Client: The target is the RepB family plasmid replication initiator protein from Moraxella catarrhalis.

Target sequence: MYELIHKWKDIEKTPEMTVFEWKAYFGLANGYPQAAEFKHRVLDPAIKQINAQEGFKLTLESRKEGRNTSHFMLKIKVLKKPNKRMMRQALINALS

Starting minibinder: MNKKERREKLDNVGAKILLIQLLLARGDEKIMEKILEVYAEAKEKEMSPEEIIRALLKVIDKTN

Structure prediction before any mutation:
């Protein structure tokens, strides 16, 4: 978590990372054996909730190797400069 | 109170916290430094997601 925040502070997208690397970042290395389950149960709901708030648009892109998803990349589009109120509301909403 | 559903909810909260941090870090270098301090403390003390959110709220409230 700390390392990824440091890498991402200056870019509008994450590096393209393997599904395993994404799970390791969230501390879930041994959970969600299928990439689709990880995406559907963890990533999609979190992204949807953040996108429902004003200021940013997060888009998850994936790459397959064969029939299976192998990598994810997150695009981050800043729509409005975040202010104190927006940031507080986002954190409060993360508990719901 | 399904154990699987509870775990998935906690995992989702962790993902939201991470994504919110990415948004915060892009806004202000001073906020970024304070967020990193919260995560160092959170790792050392094994803080819950709720404790982490409360610490981040304090950072935001103290930053002007």
């Amino acid at each position: 978590m700390y390392e990824l925040i440091h890498k991402w502070k200056d870019i509008e997208k994450t590096p393209e990372m393997t599904v395993f690397e994404w799970k390791a970042y969230f501390g879930l290395a041994n959970g969600y054996p299928q990439a689709a389950e990880f995406k559907h149960r963890v990533l999609d709901p979190a992204i949807k909730q953040i996108n429902a708030q004003e200021g940013f648009k997060l888009t998850l892109e994936s790459r397959k190797e064969g029939r299976n998803t192998s990598h994810f990349m997150l695009k981050i589009k800043v729509l409005k400069k975040p202010n104190k109120r927006m940031m507080r509301q986002a954190l409060i909403n993360a508990l719901s | 109170m399904n154990k699987k559903e509870r775990r998935e909810k906690l995992d989702n909260v962790g993902a939201k916290i991470l994504l919110i941090q990415l948004l915060l870090a892009r806004g202000d270098e001073k906020i970024m430094e304070k967020i990193l301090e919260v995560y160092a403390e959170a790792k050392e003390k094994e803080m819950s997601p709720e404790e982490i959110i409360r610490a981040l709220l304090k950072v935001i409230d103290k930053t002007n």

Consultant: All structures and binding outcomes here are computed predictions, not measurements.

Client: Does V13→T/A15→M/L23→Q/L56→E bring about stronger binding than the starting design?

Consultant: No, predicted binding weakens, so the start remains the running best. The binder's A15, L23 and L56 rest against target F26, F56 and L91, respectively. Polar replacements for the two leucines probably suit those greasy partners badly, but the variant has no reliable pose to confirm it.

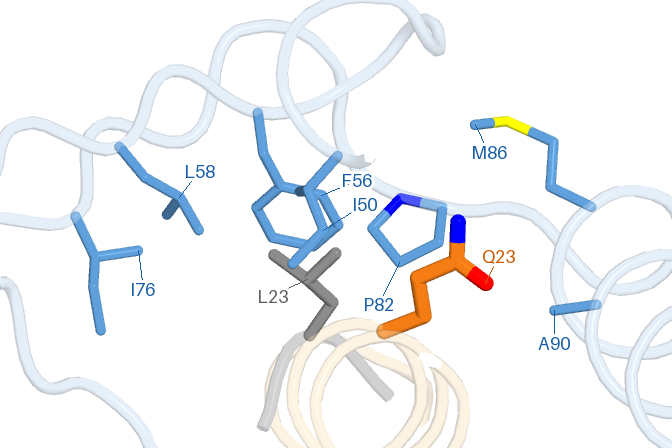
L23→Q near target I50, F56 and L58, with the old side chain gray, the new one orange and target residues blue. In every panel, a dashed line is a polar contact in that particular model; a bond that most other predictions lack is treated as absent in the text.

Client: Relative to the running best, is K4→E/K9→Q/E29→I/L57→V a tighter or a looser binder?

Consultant: Looser, by prediction, and its placement is uncertain. E29→I removes the charge that pairs with target K9, and L57→V shortens a side chain lying against target R88, L91 and I92. Those costs may outweigh relieving the repulsion between binder K4 and target R41.

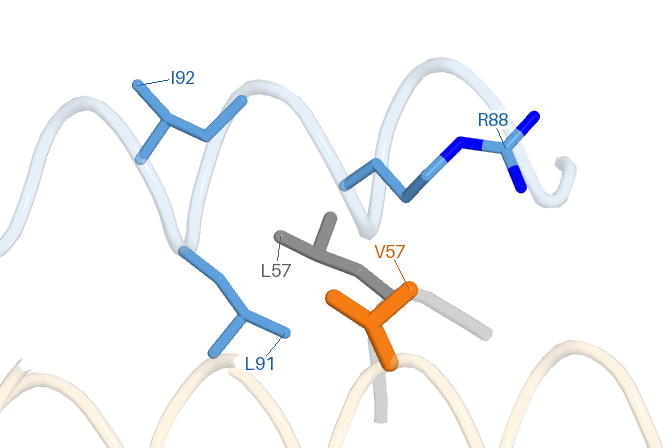
L57→V beside target R88, L91 and I92.

Client: For L23→R/R26→G/I53→V/I60→M, which way does binding move?

Consultant: Sharply downward in the prediction. No trustworthy pose emerges, but arginine would put a charge where binder L23 meets target F56. Glycine may also loosen the first helix, while giving up R26's hydrogen bond to the backbone of target I11.

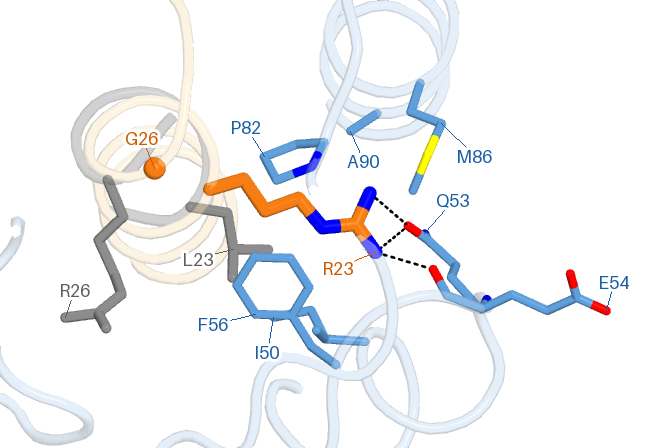
L23→R/R26→G near target I50, E54, F56 and P82.

Client: Is binding lower or higher after N12→W/I20→W/T63→Q/N64→Q?

Consultant: Predicted binding is lower. Binder N12 hydrogen-bonds to the backbone of target V42, and binder I20 fits among target I50, A90 and L91. Tryptophan may be too bulky for these sites, though the new contacts are uncertain.

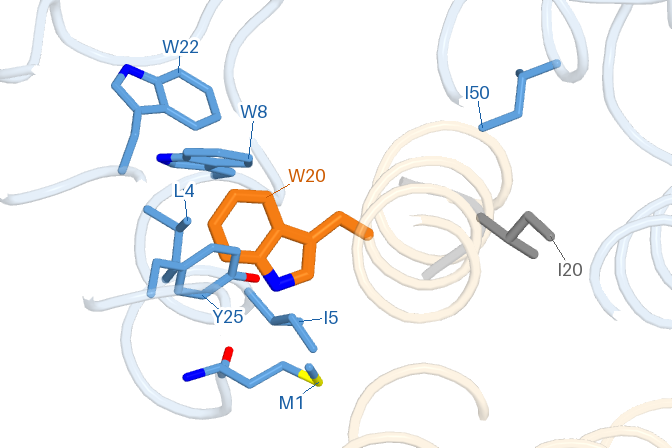
I20→W, laid onto the earlier design's pose, with target W8, W22, Y25 and I50.

Client: Is the D11→H/G14→F/A40→R/I53→V version a better binder than the running best?

Consultant: Yes, it is predicted to be far better and becomes the running best. H11 keeps aspartate's packing against target L28 and Y32 and its hydrogen bond to Y32. F14 has no steady partner, R40 grazes target Y2, and V53 retains target L91 and L95 but loses A94. Elsewhere, binder V13 gains target L95, and binder K16 reaches target I50 and the backbone of S96. The first helix may sit better, but no single edit can take the credit.

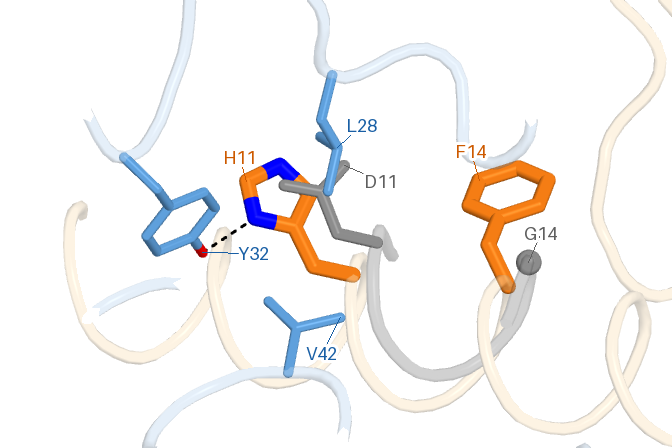
D11→H/G14→F with target L28, Y32 and V42.

Client: Does E8→Y/L22→M/L24→M strengthen binding over this new running best?

Consultant: No, predicted binding is about equal, and the edits are dropped. Y8 trades a salt bridge with target R41 for packing against R41 and Y32. M22 adds target W22 to W8 and Y25, while M24 stays on target M87. Flexible, nonpolar methionine seems a reasonable stand-in for both leucines.

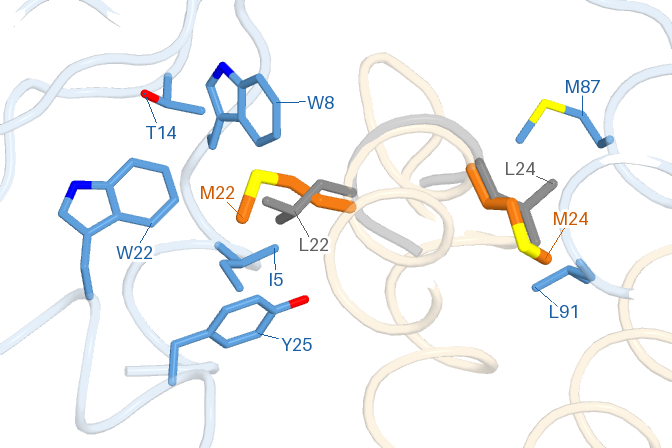
L22→M/L24→M among target W8, W22, Y25 and M87.

Client: Is L23→I/L24→A/R26→A/L36→M tighter or looser than the running best?

Consultant: Much looser, as modelled. A24 loses leucine's hold on target M87, and A26 cannot make arginine's hydrogen bonds to the backbone of target I11 and L79. The binder shifts, breaking its E8 salt bridge to target R41 and its H11 hydrogen bond to target Y32, so the disturbance extends well along the helix.

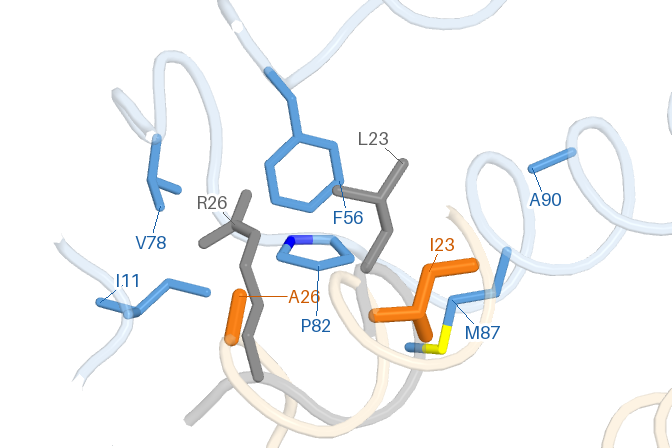
R26→A/L23→I near target F56, V78, P82 and M87, with the old binder laid onto the new pose.

Client: In which direction does L24→K/G27→Y/L36→M/I60→M take binding?

Consultant: Downward: computed binding deteriorates greatly. In a shifted pose, K24 leaves target M87 for W8 and the I11 backbone, M60 exchanges target K84, M87 and R88 for L91, and Y27 finds no lasting partner. A charge at the formerly nonpolar position 24 may encourage the move.

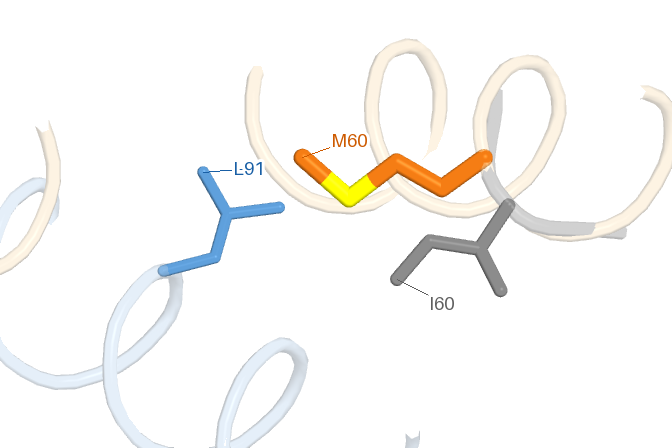
I60→M beside target L91, with the old binder superimposed on the new pose.

Client: After Q21→H/L22→F/L56→R, is binding lower or higher?

Consultant: Much lower, in the prediction. Binder L22 lies against target W8 and Y25, whereas F22 meets target T14, W22 and L74. The binder moves, and its I20 loses target I50. The rigid ring may force that adjustment, and R56 also brings a charge beside nonpolar target L91.

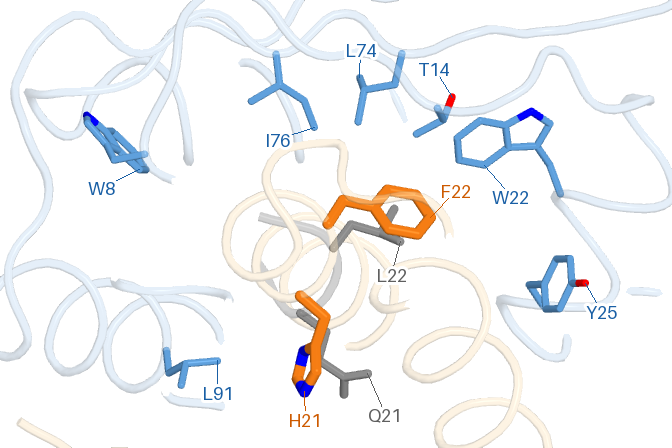
L22→F/Q21→H among target T14, W22, Y25, L74 and L91.

Client: Does H11→N/L36→Q/I60→T/D61→A make a better binder than the running best?

Consultant: No, it is expected to be far poorer, and it cannot be placed with confidence. The edits put polar groups where binder L36 covers target Y2 and I5 and where binder I60 meets target K84, M87 and R88. They also remove D61's salt bridge to target R88, so several supports probably weaken together.

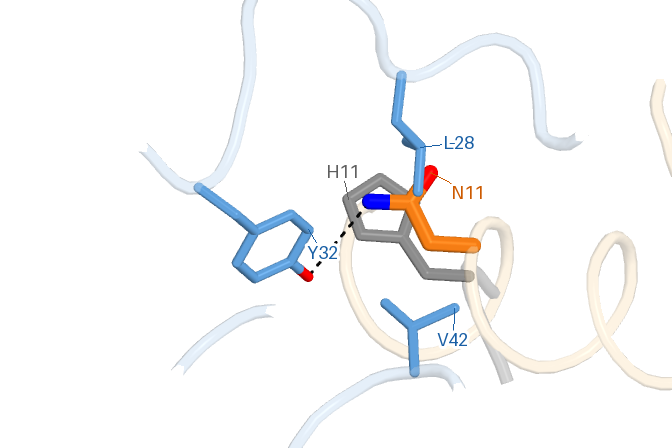
H11→N beside target L28, Y32 and V42.

Client: Does stronger binding result from A15→L/K16→A/L24→Y/I60→N?

Consultant: No, predicted binding weakens greatly, with no dependable pose. Binder K16 runs along target A46, Q49, I50 and A94, hydrogen-bonding to Q49 and the S96 backbone. Alanine has neither that reach nor the polar tip. Leucine may also crowd the spot where the binder's small A15 meets target F26.

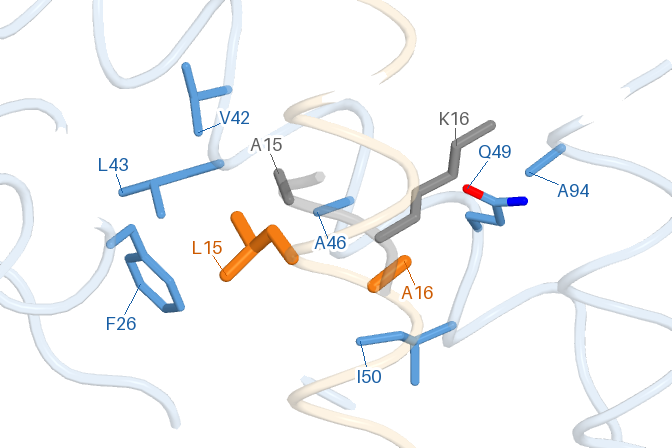
K16→A/A15→L near target F26, A46, Q49, I50 and A94.

Client: Compared with the running best, is A15→V/L19→F/R26→V tighter or looser?

Consultant: Far looser in the model, which places the binder differently. Position 15 moves from target F26 to A46 and Q49, position 19 from target F26 and I50 to A90, and position 26 from target W8 and I76 to F56 and P82. Enlarging two side chains that face F26 may prevent the original fit.

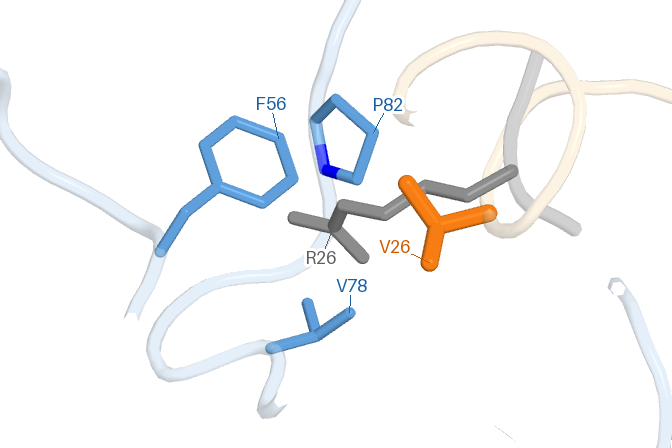
R26→V near target F56, V78 and P82, with the old binder laid onto the new pose.

Client: For K3→E/L18→F/L23→I/T63→S, what is the direction of any change?

Consultant: There is essentially no predicted change, so the running best stands. F18 keeps leucine's contacts with target Y25 and F26, and I23 keeps target F56, L58 and I76 while adding M87. E3 stays off the interface, and S63 preserves a backbone hydrogen bond to target K84. Such similar contacts are consistent with a tie.

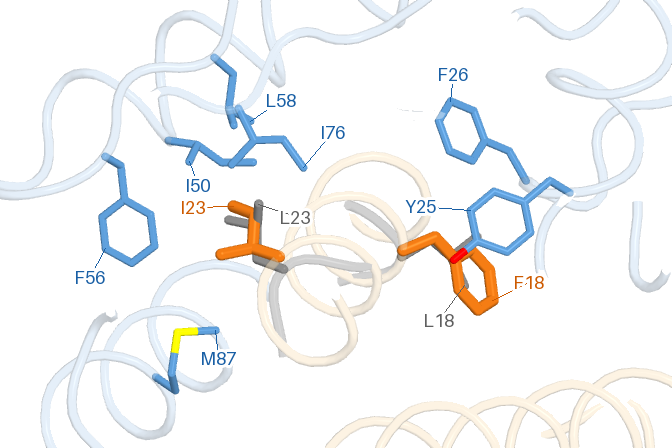
L23→I/L18→F among target Y25, F26, F56, I76 and M87.

Client: Is binding lower or higher with H11→N/I20→A/L23→I?

Consultant: Far lower, as computed. N11 retains target L28 but loses both the packing and the hydrogen bond with Y32. A20 still reaches target I50, but no longer A90 or L91. Since L23→I is tolerated in the previous design, the two smaller side chains are the likelier causes.

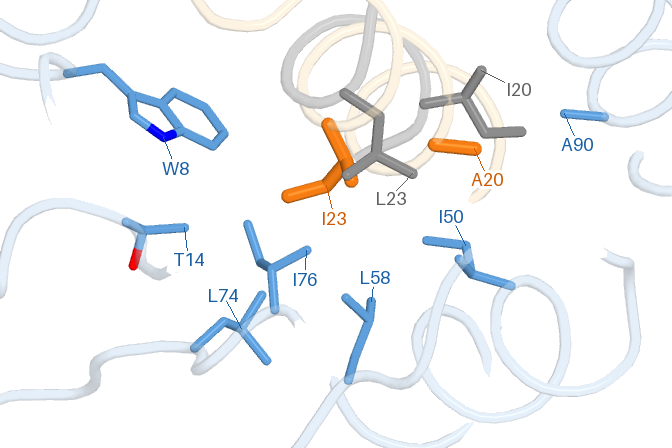
L23→I/I20→A with target W8, I50, L58, I76 and A90.

Client: Is the E8→W/A15→V/L22→V/R40→F version better than the running best?

Consultant: No, it is a far poorer binder by prediction. The pose slips, and none of the new side chains holds a steady contact. Binder position 8 loses its salt bridge to target R41, position 15 loses target F26, and position 22 loses target W8 and Y25. Which edit starts the slip is unclear.

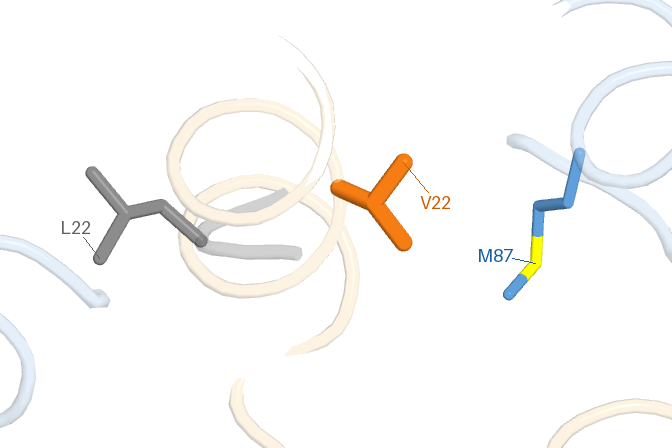
L22→V with target M87, the old binder overlaid on the new pose.

Client: Does Q21→L/K43→N/I60→M/T63→W bring about stronger binding?

Consultant: No, modelled binding is much weaker. The edited sites explain little: M60 and W63 keep the old partners, L21 gains target M1, and N43 loses only glancing contacts. The cost may be indirect, since binder K16 loses target I50 and binder L19 loses target F26.

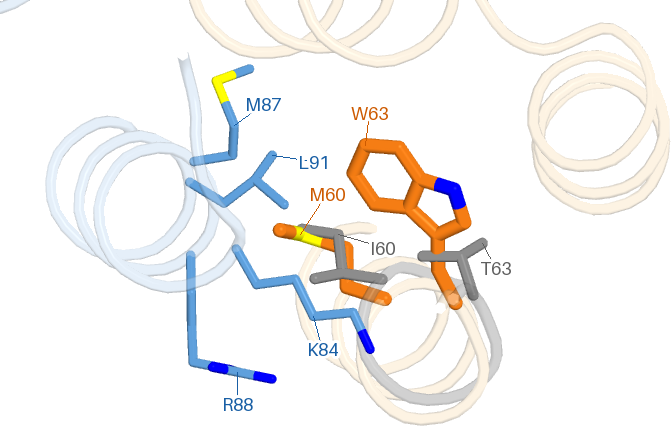
I60→M/T63→W beside target K84, M87 and R88.

Client: Relative to the running best, is V13→K/L18→F/L23→I/R26→A tighter or looser?

Consultant: Tighter, by prediction, and it becomes the running best. K13 stays against target L95, F18 extends from target Y25 and F26 to M1 and L4, and I23 exchanges target L58 for M87. A26 keeps only target W8, so arginine's hydrogen bonds appear dispensable here. L18→F/L23→I also appears in an earlier tie, which hints that V13→K, R26→A or the combination matters.

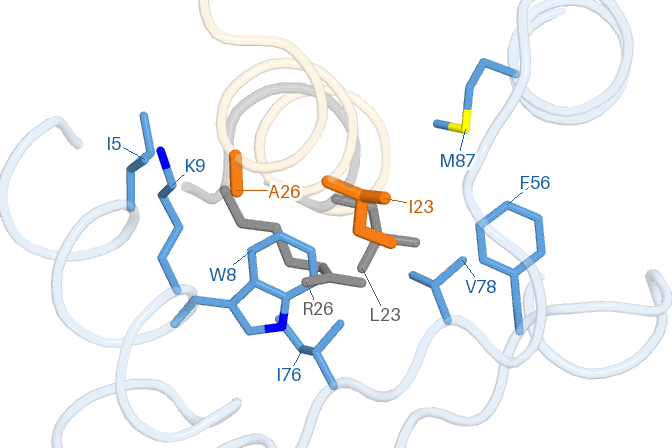
L23→I/R26→A among target W8, F56, I76 and M87.

Client: Which way does binding go with N12→Q/M32→R/L56→A?

Consultant: Upward: predicted binding improves, and these edits carry forward. Q12 keeps asparagine's hydrogen bond to the backbone of target R41, and adds packing on P45 and a hydrogen bond to Q49. R32 gives up target Y2 and I5, while A56 still touches target L91. Glutamine's extra reach is a plausible contributor, though no design isolates it.

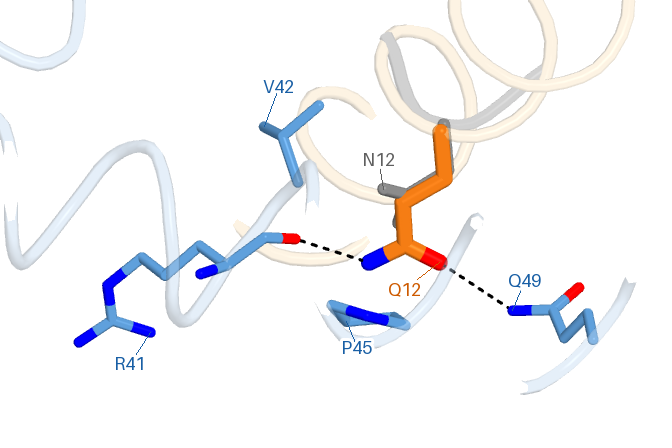
N12→Q beside target R41, V42, P45 and Q49.

Client: Is binding lower or higher after Q12→F/K16→M/L24→I?

Consultant: Much lower, in the prediction. F12 lies against target P45, A46 and Q49, M16 retains lysine's packing partners, and I24 stays on target M87. However, the hydrogen bonds from positions 12 and 16 to target Q49 and the backbones of R41, A94 and S96 all vanish. Nonpolar coverage alone seems insufficient on this patch.

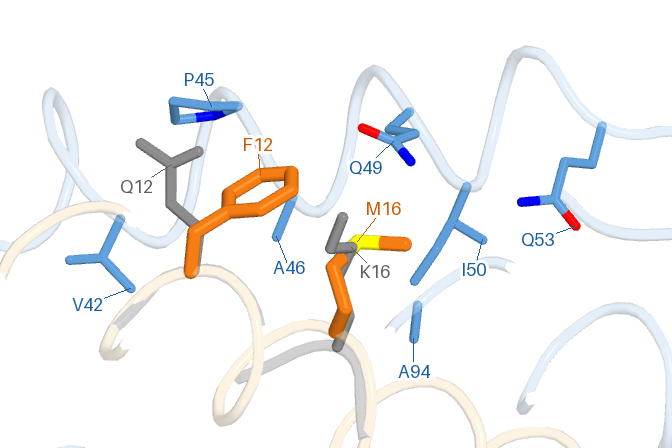
K16→M/Q12→F near target P45, A46, Q49, I50 and A94.

Client: Which design is best overall?

Consultant: The one carrying D11→H/N12→Q/V13→K/G14→F/L18→F/L23→I/R26→A/M32→R/A40→R/I53→V/L56→A. It is predicted to bind far better than the start, with a confidently modelled interface.

Final sequence: MNKKERREKLHQKFAKIFLIQLILAAGDEKIREKILEVYREAKEKEMSPEEIVRAALKVIDKTN

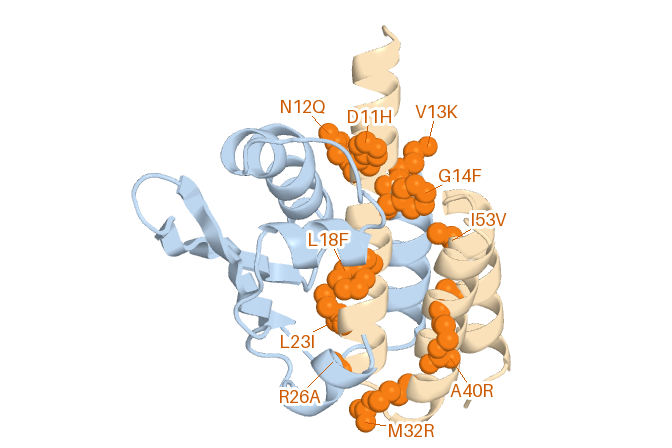
The whole final complex, with the target pale blue, the binder pale orange and side chains that differ from the start as orange spheres.

Client: What does this target want from a binder?

Consultant: The predictions favor a nonpolar face on the binder's first helix: F18 against target M1, Y25 and F26, L19 against F26, I50 and L74, I20 against A90 and L91, L22 against L4 and W8, I23 against F56, L58 and I76, and L24 against M87. Leucine also serves at 18 and 23, and methionine at 22 and 24. Position 15 seems best kept small, while alanine suffices at 26.

Alongside that face, they favor polar side chains with reach: binder E8 pairing with target R41, H11 hydrogen-bonding to target Y32, and Q12 and K16 bonding to target Q49 and the target backbone. On the second helix, L36 covers target M1, Y2 and I5. On the third, nonpolar V53, A56, L57 and I60 line the target helix from K84 to L95, and D61 pairs with target R88.

Because the edits come in groups, the cautions are inferences. The predictions argue against enlarging binder A15, greatly resizing I20, replacing I60, shortening H11 to asparagine, putting charges at 23, 24 or 56, or stripping the hydrogen-bonding groups from 12 and 16.